# Side-chain replacements in an antibody Fv designed against CcmA

The target is CcmA from Polynucleobacter, annotated as an integral membrane protein involved in cell shape determination.

Target sequence: MFFKKEIETTSNTSSEMIPANDLLQNEEISEIIQSAPTLPEGQNVRQAGNLVVGEGVCLMGSFNVPNKTIITGLIEGSLATKELLVGKEGRVQGEVNCQLADIAGHVENDLQVHITLTIRASAVITGNIFYHEITIEKGAKISGQLARL

Starting Fv: VH: DVQLQESGPSLVKPSQTLSLTCSVTGDSITKGAWSWIRKFPGNRLEYMGYVFRRGFTKYNPSLKSRISITRDTSKNQYYLDLNSVTTEDTATYYCANGSLSYWGQGTLVTVSA VL: DIVLTQSPATLSVTPGNSVSLSCRASQSVEIFVHWYQQKSHESPRLLIKYSSELQSGIPSRFRGRGRGTRFRLSINSVETEDFGMYFCQQNYLGRRTFGGGTKLEIK

Backbone model:
């Protein structure tokens, strides 16, 4: 069942353009991932790939991140990941597919969350949003479509 | 509101590059995604790819070695280049927005010796 | 790749009768199927998004349903303006493919 909800929002359309020369290439992601912390000794830990996009980092590309993606910078493109965390300053623009998402920042275009979506009070989301379970904190700004999978 | 119009040659020789232009009015091509689709004889549609906001592109894997989608934001136009064409690339080519809710008229391109 | 199979290839119908067009996906695409109409010498026109969401300006005689691998487009009381090609399209997980189409023609 679709809810078509016209949420009263300020028009925060696509106002912040990042020049193309500020975007990092796909190949630099591997260096960032290698800095992820390791789990304690003695556990049978799966070495699944993580991605951390720090504040001020701008990436463009198609990203397949098997485990966690944490964003306080900018990604433009296509992202597939198990768990997505978009920090308050984080921005994701493009197609996102994940199982778990926690959004405090900006997401634009398509967001498909196949298990649980949490939208924090500071979040600004524009586009098509799909989920199985959703929690929306008071204050979040959503412009577009919400639909349960 | 949004209008798209394809332009380019109607005849291309085998092994050459098929090059098309989509002119967009009523919206900026720097917002959202902008697509190319083609329709073969026999009514089969194929999604070819798109360009997004800051120049990110995503292509149909079957075309990835041959396709390029580029743009000129000052002209509000985006382009299709398809390299090394064969007679099997004969189709009507459409440009469209990302949600595929606005389409151009389509332009027939024939690949023939 | 996800293959969409539309059936029948051609449907002949007398105006006033109702029809149902089938679209089957080779794997689950959840609700991510969309329906387009294309009349002769026209561009495709979006009718229905996400299996069942009727688009603005589309007559209410059009209805979509389905989830997973089986989808249908129904047209109640077909009108002469409804004849043409009908395509389903999916975009599950960012891959976009079209069905082969169903031609709706006057009987």
């Amino acid at each position: 069942m679709f809810f078509k909800k016209e949420i009263e929002t300020t028009s925060n359309t696509s106002s912040e353009m990042i020049p193309a020369n500020d975007l990092l290439q796909n190949e630099e992601i591997s260096e960032i991932i290698q800095s992820a912390p390791t789990l304690p000794e003695g556990q049978n830990v799966r070495q699944a790939g993580n991605l951390v996009v720090g504040e001020g980092v701008c990436l463009m590309g198609s990203f397949n991140v098997p485990n966690k993606t944490i964003i306080t910078g900018l990604i433009e493109g296509s992202l597939a990941t198990k768990e997505l965390l978009v920090g308050k300053e984080g921005r994701v623009q493009g197609e996102v597919n994940c199982q778990l998402a926690d959004i405090a920042g900006h997401v634009e275009n398509d967001l498909q969350v196949h298990i649980t979506l949490t939208i924090r009070a500071s979040a600004v989301i524009t586009g098509n949003i799909f989920y199985h379970e959703i929690t929306i904190e008071k204050g979040a700004k959503i412009s577009g479509q919400l639909a349960r999978l | 509101d949004v209008q798209l119009q394809e332009s380019g040659p109607s005849l291309v020789k085998p092994s050459q590059t098929l090059s098309l232009t989509c002119s967009v009015t009523g919206d900026s091509i720097t917002k959202g995604a902008w697509s190319w689709i083609r329709k073969f004889p026999g009514n089969r549609l194929e999604y070819m790819g798109y360009v997004f906001r800051r120049g990110f592109t995503k292509y149909n894997p079957s075309l990835k070695s041959r396709i390029s989608i580029t743009r000129d934001t000052s002209k509000n136009q985006y382009y299709l280049d398809l390299n090394s064409v064969t007679t099997e690339d004969t189709a009507t080519y459409y440009c469209a927005n990302g949600s595929l809710s606005y389409w151009g008229q389509g332009t027939l391109v024939t690949v023939s010796a | 790749d996800i293959v969409l199979t539309q059936s029948p290839a051609t449907l002949s119908v007398t105006p006033g009768n109702s029809v149902s067009l089938s679209c089957r996906a080779s794997q689950s695409v959840e609700i991510f199927v969309h329906w387009y109409q294309q009349k002769s010498h026209e561009s495709p026109r979006l009718l229905i998004k996400y299996s069942s969401e009727l688009q603005s300006g589309i007559p209410s005689r059009f209805r979509g349903r389905g989830r997973g691998t089986r989808f249908r487009l129904s047209i109640n009381s077909v009108e002469t303006e409804d004849f043409g090609m009908y395509f389903c399209q999916q975009n599950y997980l960012g891959r976009r493919t079209f069905g082969g189409g169903t031609k709706l023609e006057i009987k």

Numbering runs sequentially along each chain rather than by an antibody scheme. Binder residues are marked VH or VL; all others belong to the target. Every structure, gain and loss described here is a computational estimate, not a measurement.

The site consists mostly of β-strands. The starting VH uses CDR-H2 to cover target Met60 and an acidic patch of Glu76, Glu95 and Glu108. VL reaches target Asn97, Gln112 and the hydrophobic pair Phe130 and Leu149. Each mutant is made from the reference, the best design so far.

## VL Phe32 to Ser

Modeling suggests that with VL Phe32 to Ser, the binder loses much of its affinity. The ring lies against target Gln112, Phe130 and Leu149, whereas the mutant has no reliable pose. Small, polar serine probably cannot cover this largely hydrophobic patch.

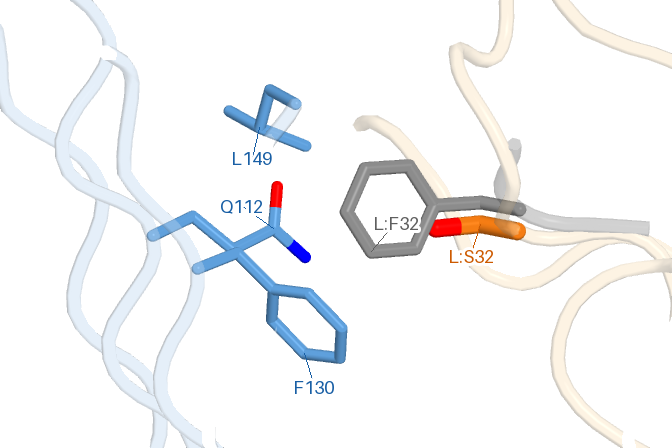
VL Phe32 to Ser on the reference pose, with the old side chain gray, the new one orange, and target Gln112, Phe130 and Leu149 blue. These views use one predicted model apiece and draw its polar contacts as dashes; the description keeps to bonds found in a majority of the models.

## VH Tyr50 to Phe, VL Leu93 to His

This pair, compared with the reference, is predicted to reduce affinity sharply. VH Tyr50 rests on target Glu95 and VL Leu93 on Asn97, but the mutant cannot be placed confidently. Either the lost hydroxyl or the added imidazole could be responsible.

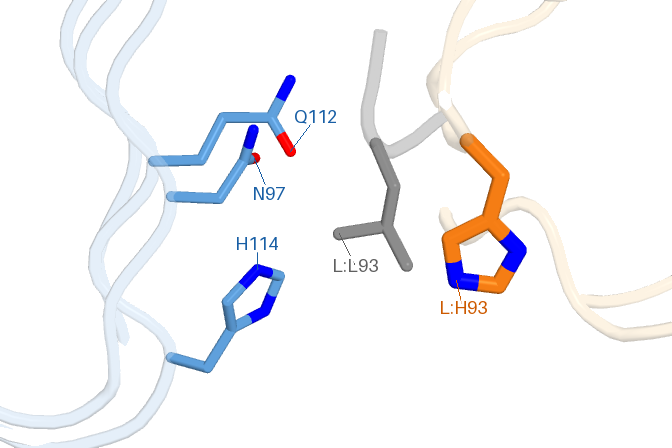
VL Leu93 to His on the reference pose, near target Asn97, Gln112 and His114.

## VH Gly55 to Leu

For the VH Gly55 to Leu mutant, predicted affinity declines steeply. Glycine only grazes target Met60 and Glu76, so its contacts do not explain why the pose becomes uncertain. The loop may need glycine's backbone freedom.

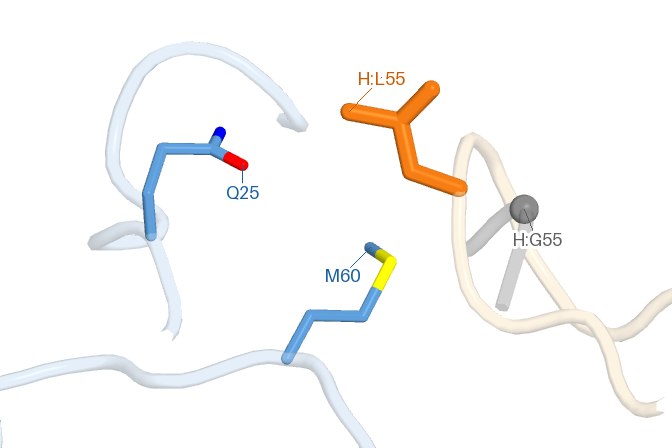
VH Gly55 to Leu on the reference pose, near target Gln25 and Met60.

## VH Phe56 to Tyr, VL Asn91 to Asp

The computed consequence of these replacements is greatly weakened binding. VH Phe56 covers target Met60, Gly61, Glu76 and Gly77, while VL Asn91 brushes Gln112. No dependable pose emerges, and the effects of the new hydroxyl and the new charge cannot be separated.

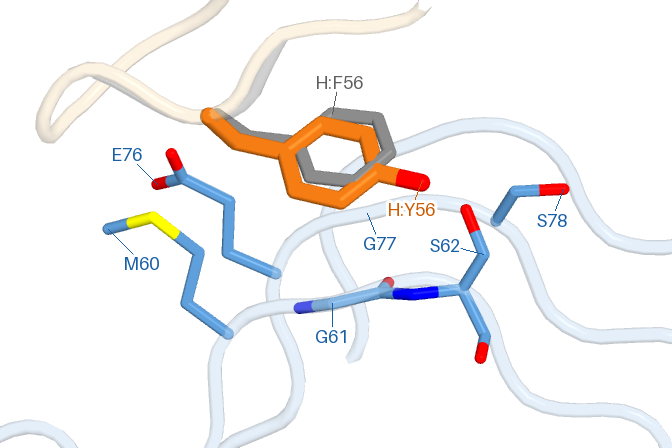
VH Phe56 to Tyr on the reference pose, near target Met60, Gly61, Glu76 and Gly77.

## VL Phe32 to Leu

Modeling suggests that with VL Phe32 to Leu, the binder gains affinity. Leucine keeps the contacts with target Gln112, Phe130 and Leu149. VL Glu30 now hydrogen-bonds to target His132 and touches Leu149, whose backbone accepts a hydrogen bond from framework VL Arg67. A smaller side chain that remains hydrophobic may let these neighbors settle closer. This mutant becomes the reference.

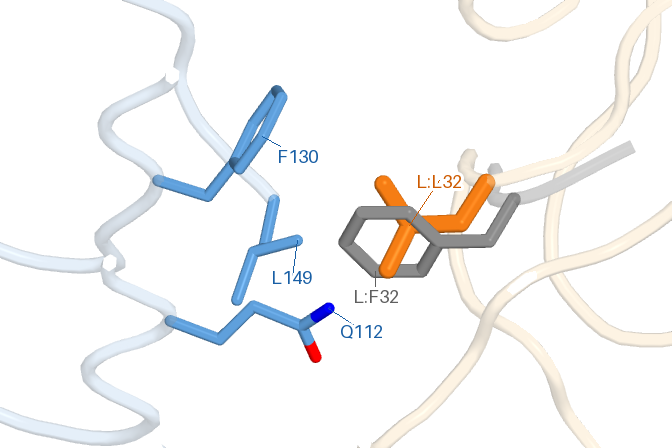
VL Phe32 to Leu beside target Gln112, Phe130 and Leu149.

## VH Phe56 to Tyr, VL Leu93 to Ala

Relative to the reference, this pair is predicted to cut affinity severely. No convincing pose is found. Alanine shortens VL Leu93, which meets target Asn97 and His114, and tyrosine adds a hydroxyl to the ring over target Met60. VH Tyr56 now features in two large losses, though never alone.

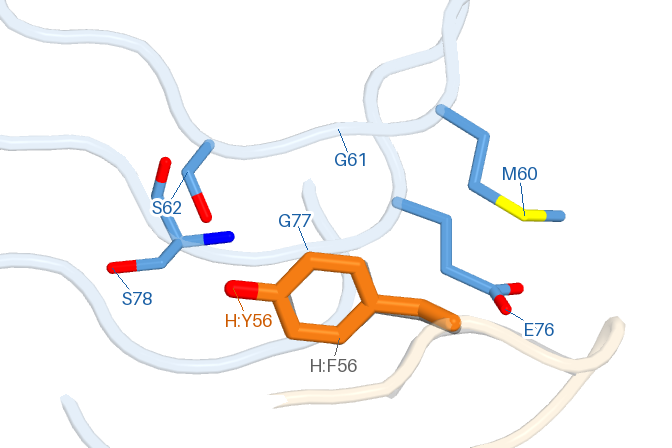
VH Phe56 to Tyr on the reference pose, near target Met60, Ser62, Glu76 and Ser78.

## VH Phe52 to Asp, VL Leu32 to His

For this double mutant, predicted affinity falls far, and the pose is unresolved. VH Phe52 sits against target Glu76, Gln93, Gly94 and Asn109, where aspartate would plausibly lose packing and meet repulsion. Histidine at VL 32 also brings polarity toward target Phe130 and Leu149.

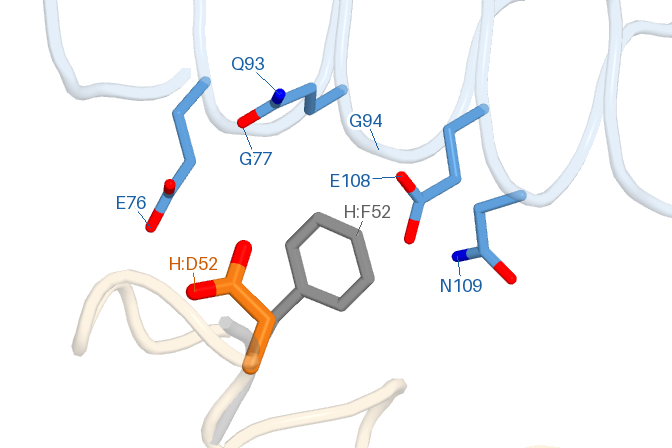
VH Phe52 to Asp on the reference pose, near target Glu76, Gln93, Glu108 and Asn109.

## VH Phe56 to Ala, VL Leu93 to Phe

The modeled consequence of this pair is strengthened binding. VH Ala56 still touches target Met60 and Glu76 but gives up broader packing and a backbone hydrogen bond. VL Phe93 keeps leucine's contacts and adds target Ala80 and Cys98. VL Gly94 gains a backbone hydrogen bond to target Asn97, while VL Leu32 leaves Phe130.

The new ring's coverage may outweigh the losses, although neither replacement is tested alone. Both are carried forward.

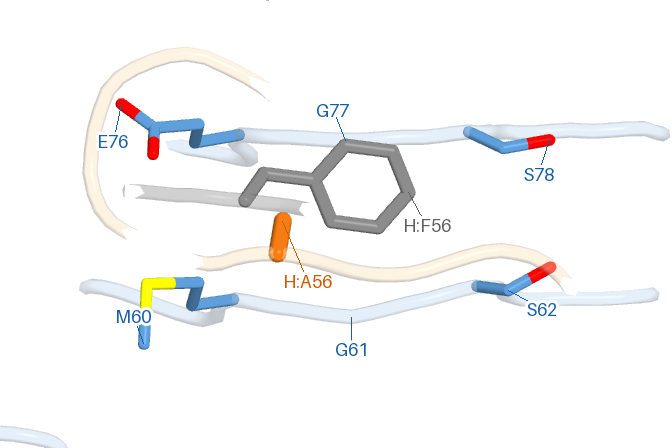
VH Phe56 to Ala beside target Met60, Gly61, Glu76 and Gly77.

## VL Glu53 to Gln, VL Asn91 to Thr

Modeling suggests that with these two replacements, the binder gains affinity. VL 53 still hydrogen-bonds to target Gln145, and VL 91 keeps its backbone hydrogen bond to Gln112, so the contacts do not explain the gain. Removing a negative charge might help against an acidic site. Both replacements join the reference.

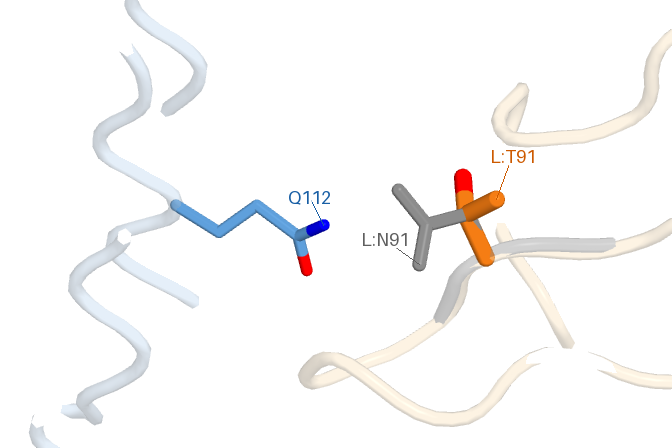
VL Asn91 to Thr beside target Gln112, with the earlier binder overlaid on the new pose.

## VH Arg53 to Tyr

VH Arg53 to Tyr, compared with the reference, is predicted to reduce affinity. Arginine forms a salt bridge with target Glu108 and hydrogen bonds with Gln93 and Asn109. Tyrosine hydrogen-bonds to Gln93 and Glu108, but a neutral hydroxyl probably substitutes poorly for positive charge here.

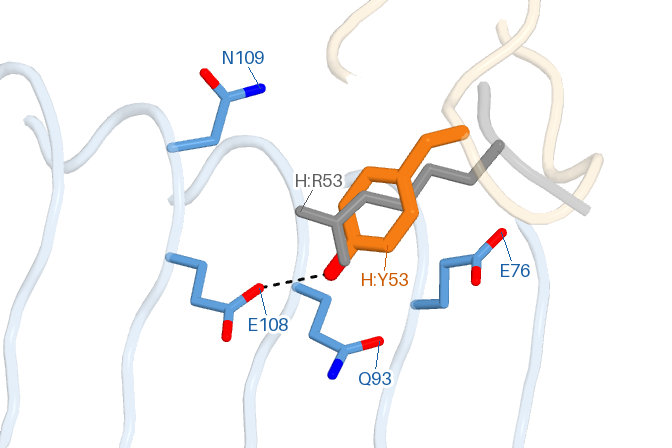
VH Arg53 to Tyr among target Glu76, Gln93, Glu108 and Asn109.

## VH Tyr50 to Thr, VH Arg54 to Pro

For this mutant, computed affinity drops sharply. VH Tyr50 hydrogen-bonds to target Glu95, and VH Arg54 holds Glu76 through a salt bridge and a backbone hydrogen bond. Neither new residue makes a lasting contact, the pose shifts, and VH Arg53 trades its salt bridge with Glu108 for one with Glu76. Threonine is probably too short, while proline lacks both the charge and a backbone NH.

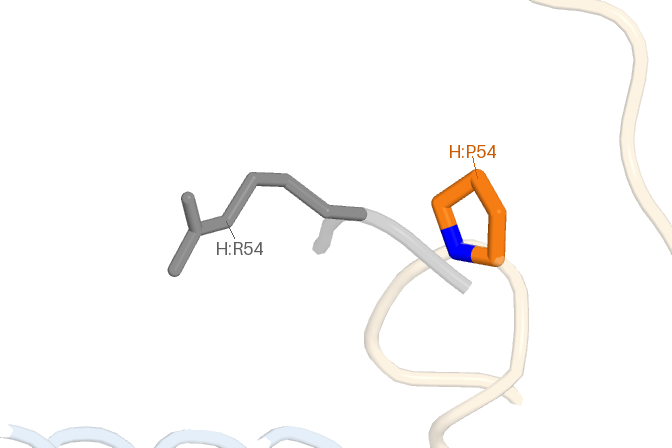
VH Arg54 to Pro, with the earlier binder overlaid on the new pose and no target residue close enough to draw.

## VL Leu32 to Tyr, VL Gln53 to Glu

The expected consequence of this pair is much weaker binding, with no trustworthy pose. Glutamate at VL 53 has already proved compatible with target Gln145 in earlier models. Suspicion therefore leans toward the bulky, more polar tyrosine beside target Gln112 and Leu149, though its effect is not isolated.

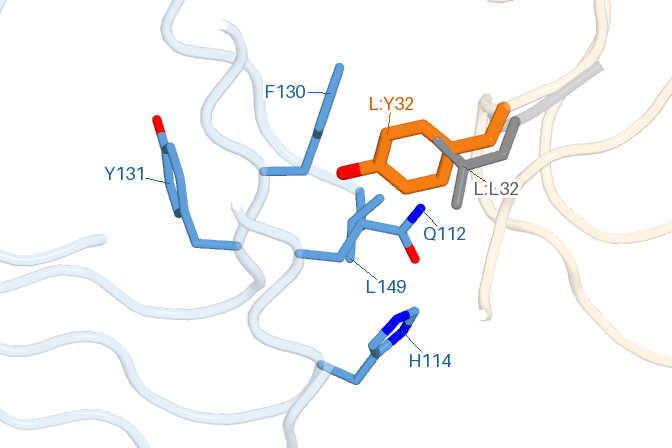
VL Leu32 to Tyr on the reference pose, near target Gln112, Phe130 and Leu149.

## VH Ala56 to Leu

Modeling suggests that with VH Ala56 to Leu, the binder loses a great deal of affinity. Alanine fits against target Met60 and Gly61; with leucine, placement is uncertain. Since phenylalanine fits here in earlier designs, branched shape is a likelier obstacle than size alone.

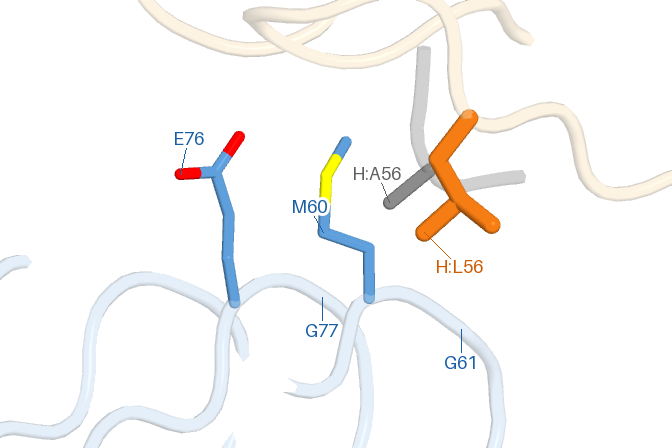
VH Ala56 to Leu near target Met60, Gly61, Glu76 and Gly77.

## VL Gly94 to Arg

Against the reference, VL Gly94 to Arg is predicted to lower affinity greatly. Arginine reaches target Ser78, Ala80 and Asn97 and forms a salt bridge with Glu95. However, the pose moves, glycine's backbone hydrogen bond to Asn97 disappears, and VH Lys58 loses its own bridge to Glu95. VL Thr91 also loses its bond to target Gln112. The new contacts apparently cost more than they return.

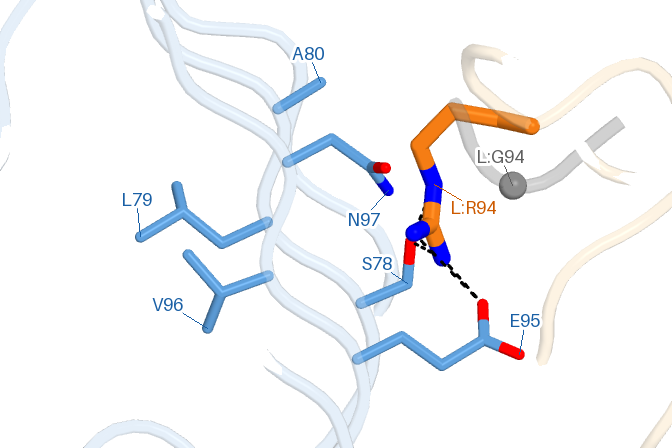
VL Gly94 to Arg beside target Ser78, Ala80, Glu95 and Asn97.

## VH Gly55 to Val

For the VH Gly55 to Val mutant, predicted affinity declines heavily. Valine presses on target Met60, which glycine only skims, but the binder shifts. VH Ala56 loses its packing with Met60, as does VH Tyr50 with Glu95. As with leucine, this suggests the loop accommodates a bulky side chain poorly here.

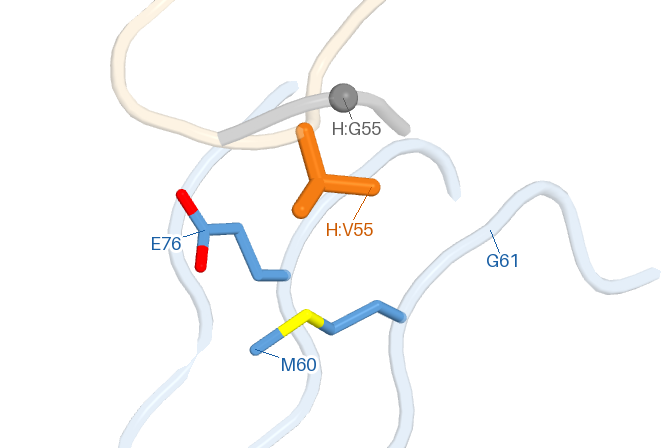
VH Gly55 to Val near target Met60, Gly61 and Glu76.

## VH Ala56 to Phe, VL Phe93 to Lys

The predicted consequence of this pair is weakened binding. VH Phe56 recovers its broad packing and its backbone hydrogen bond to target Glu76. VL Lys93 misses target Ala80 and Cys98, and VL Gly94 loses its bond to Asn97. This is consistent with a ring being more useful at VL 93 than at VH 56.

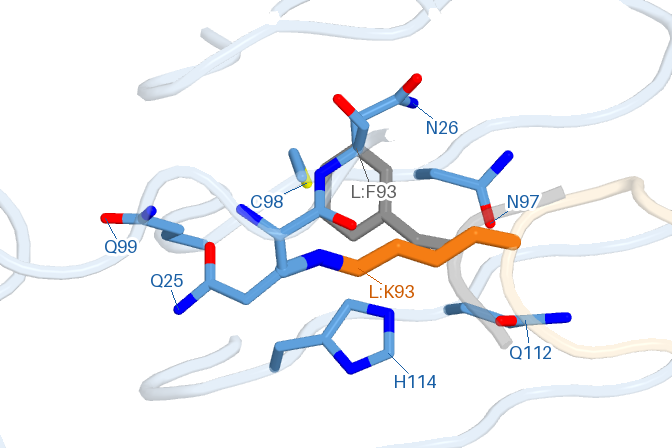
VL Phe93 to Lys near target Asn97, Cys98, Gln112 and His114.

## The resulting design and the target's preferences

The best design carries VH Phe56 to Ala together with VL Phe32 to Leu, VL Glu53 to Gln, VL Asn91 to Thr and VL Leu93 to Phe. It is predicted to bind far better than the start, with a confidently modeled interface.

Final Fv: VH: DVQLQESGPSLVKPSQTLSLTCSVTGDSITKGAWSWIRKFPGNRLEYMGYVFRRGATKYNPSLKSRISITRDTSKNQYYLDLNSVTTEDTATYYCANGSLSYWGQGTLVTVSA VL: DIVLTQSPATLSVTPGNSVSLSCRASQSVEILVHWYQQKSHESPRLLIKYSSQLQSGIPSRFRGRGRGTRFRLSINSVETEDFGMYFCQQTYFGRRTFGGGTKLEIK

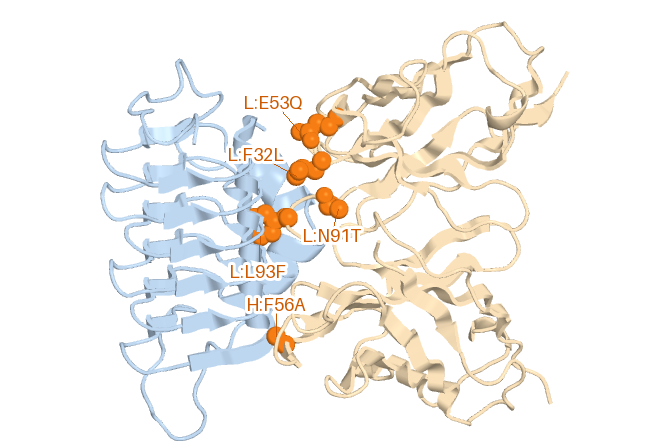
The final complex, with the target pale blue, the binder pale orange and the replaced side chains as orange spheres.

The predictions favor positive charge facing the target's glutamates: VH Arg53 at Glu108, VH Arg54 at Glu76, and VH Lys58 and VL Arg96 at Glu95. Aromatic VH Tyr50 and VH Phe52 supply the packing between them.

Across the rest of the site, they favor medium-sized hydrophobic leucine at VL 32 against target Leu149, and phenylalanine at VL 93 paired with alanine at VH 56. Neutral, polar VL Gln53 and VL Thr91 are favored as a pair.

They also favor keeping glycine at VH 55 and VL 94, and avoiding polar residues at VL 32, leucine or possibly tyrosine at VH 56, and added contacts that displace existing salt bridges and backbone hydrogen bonds.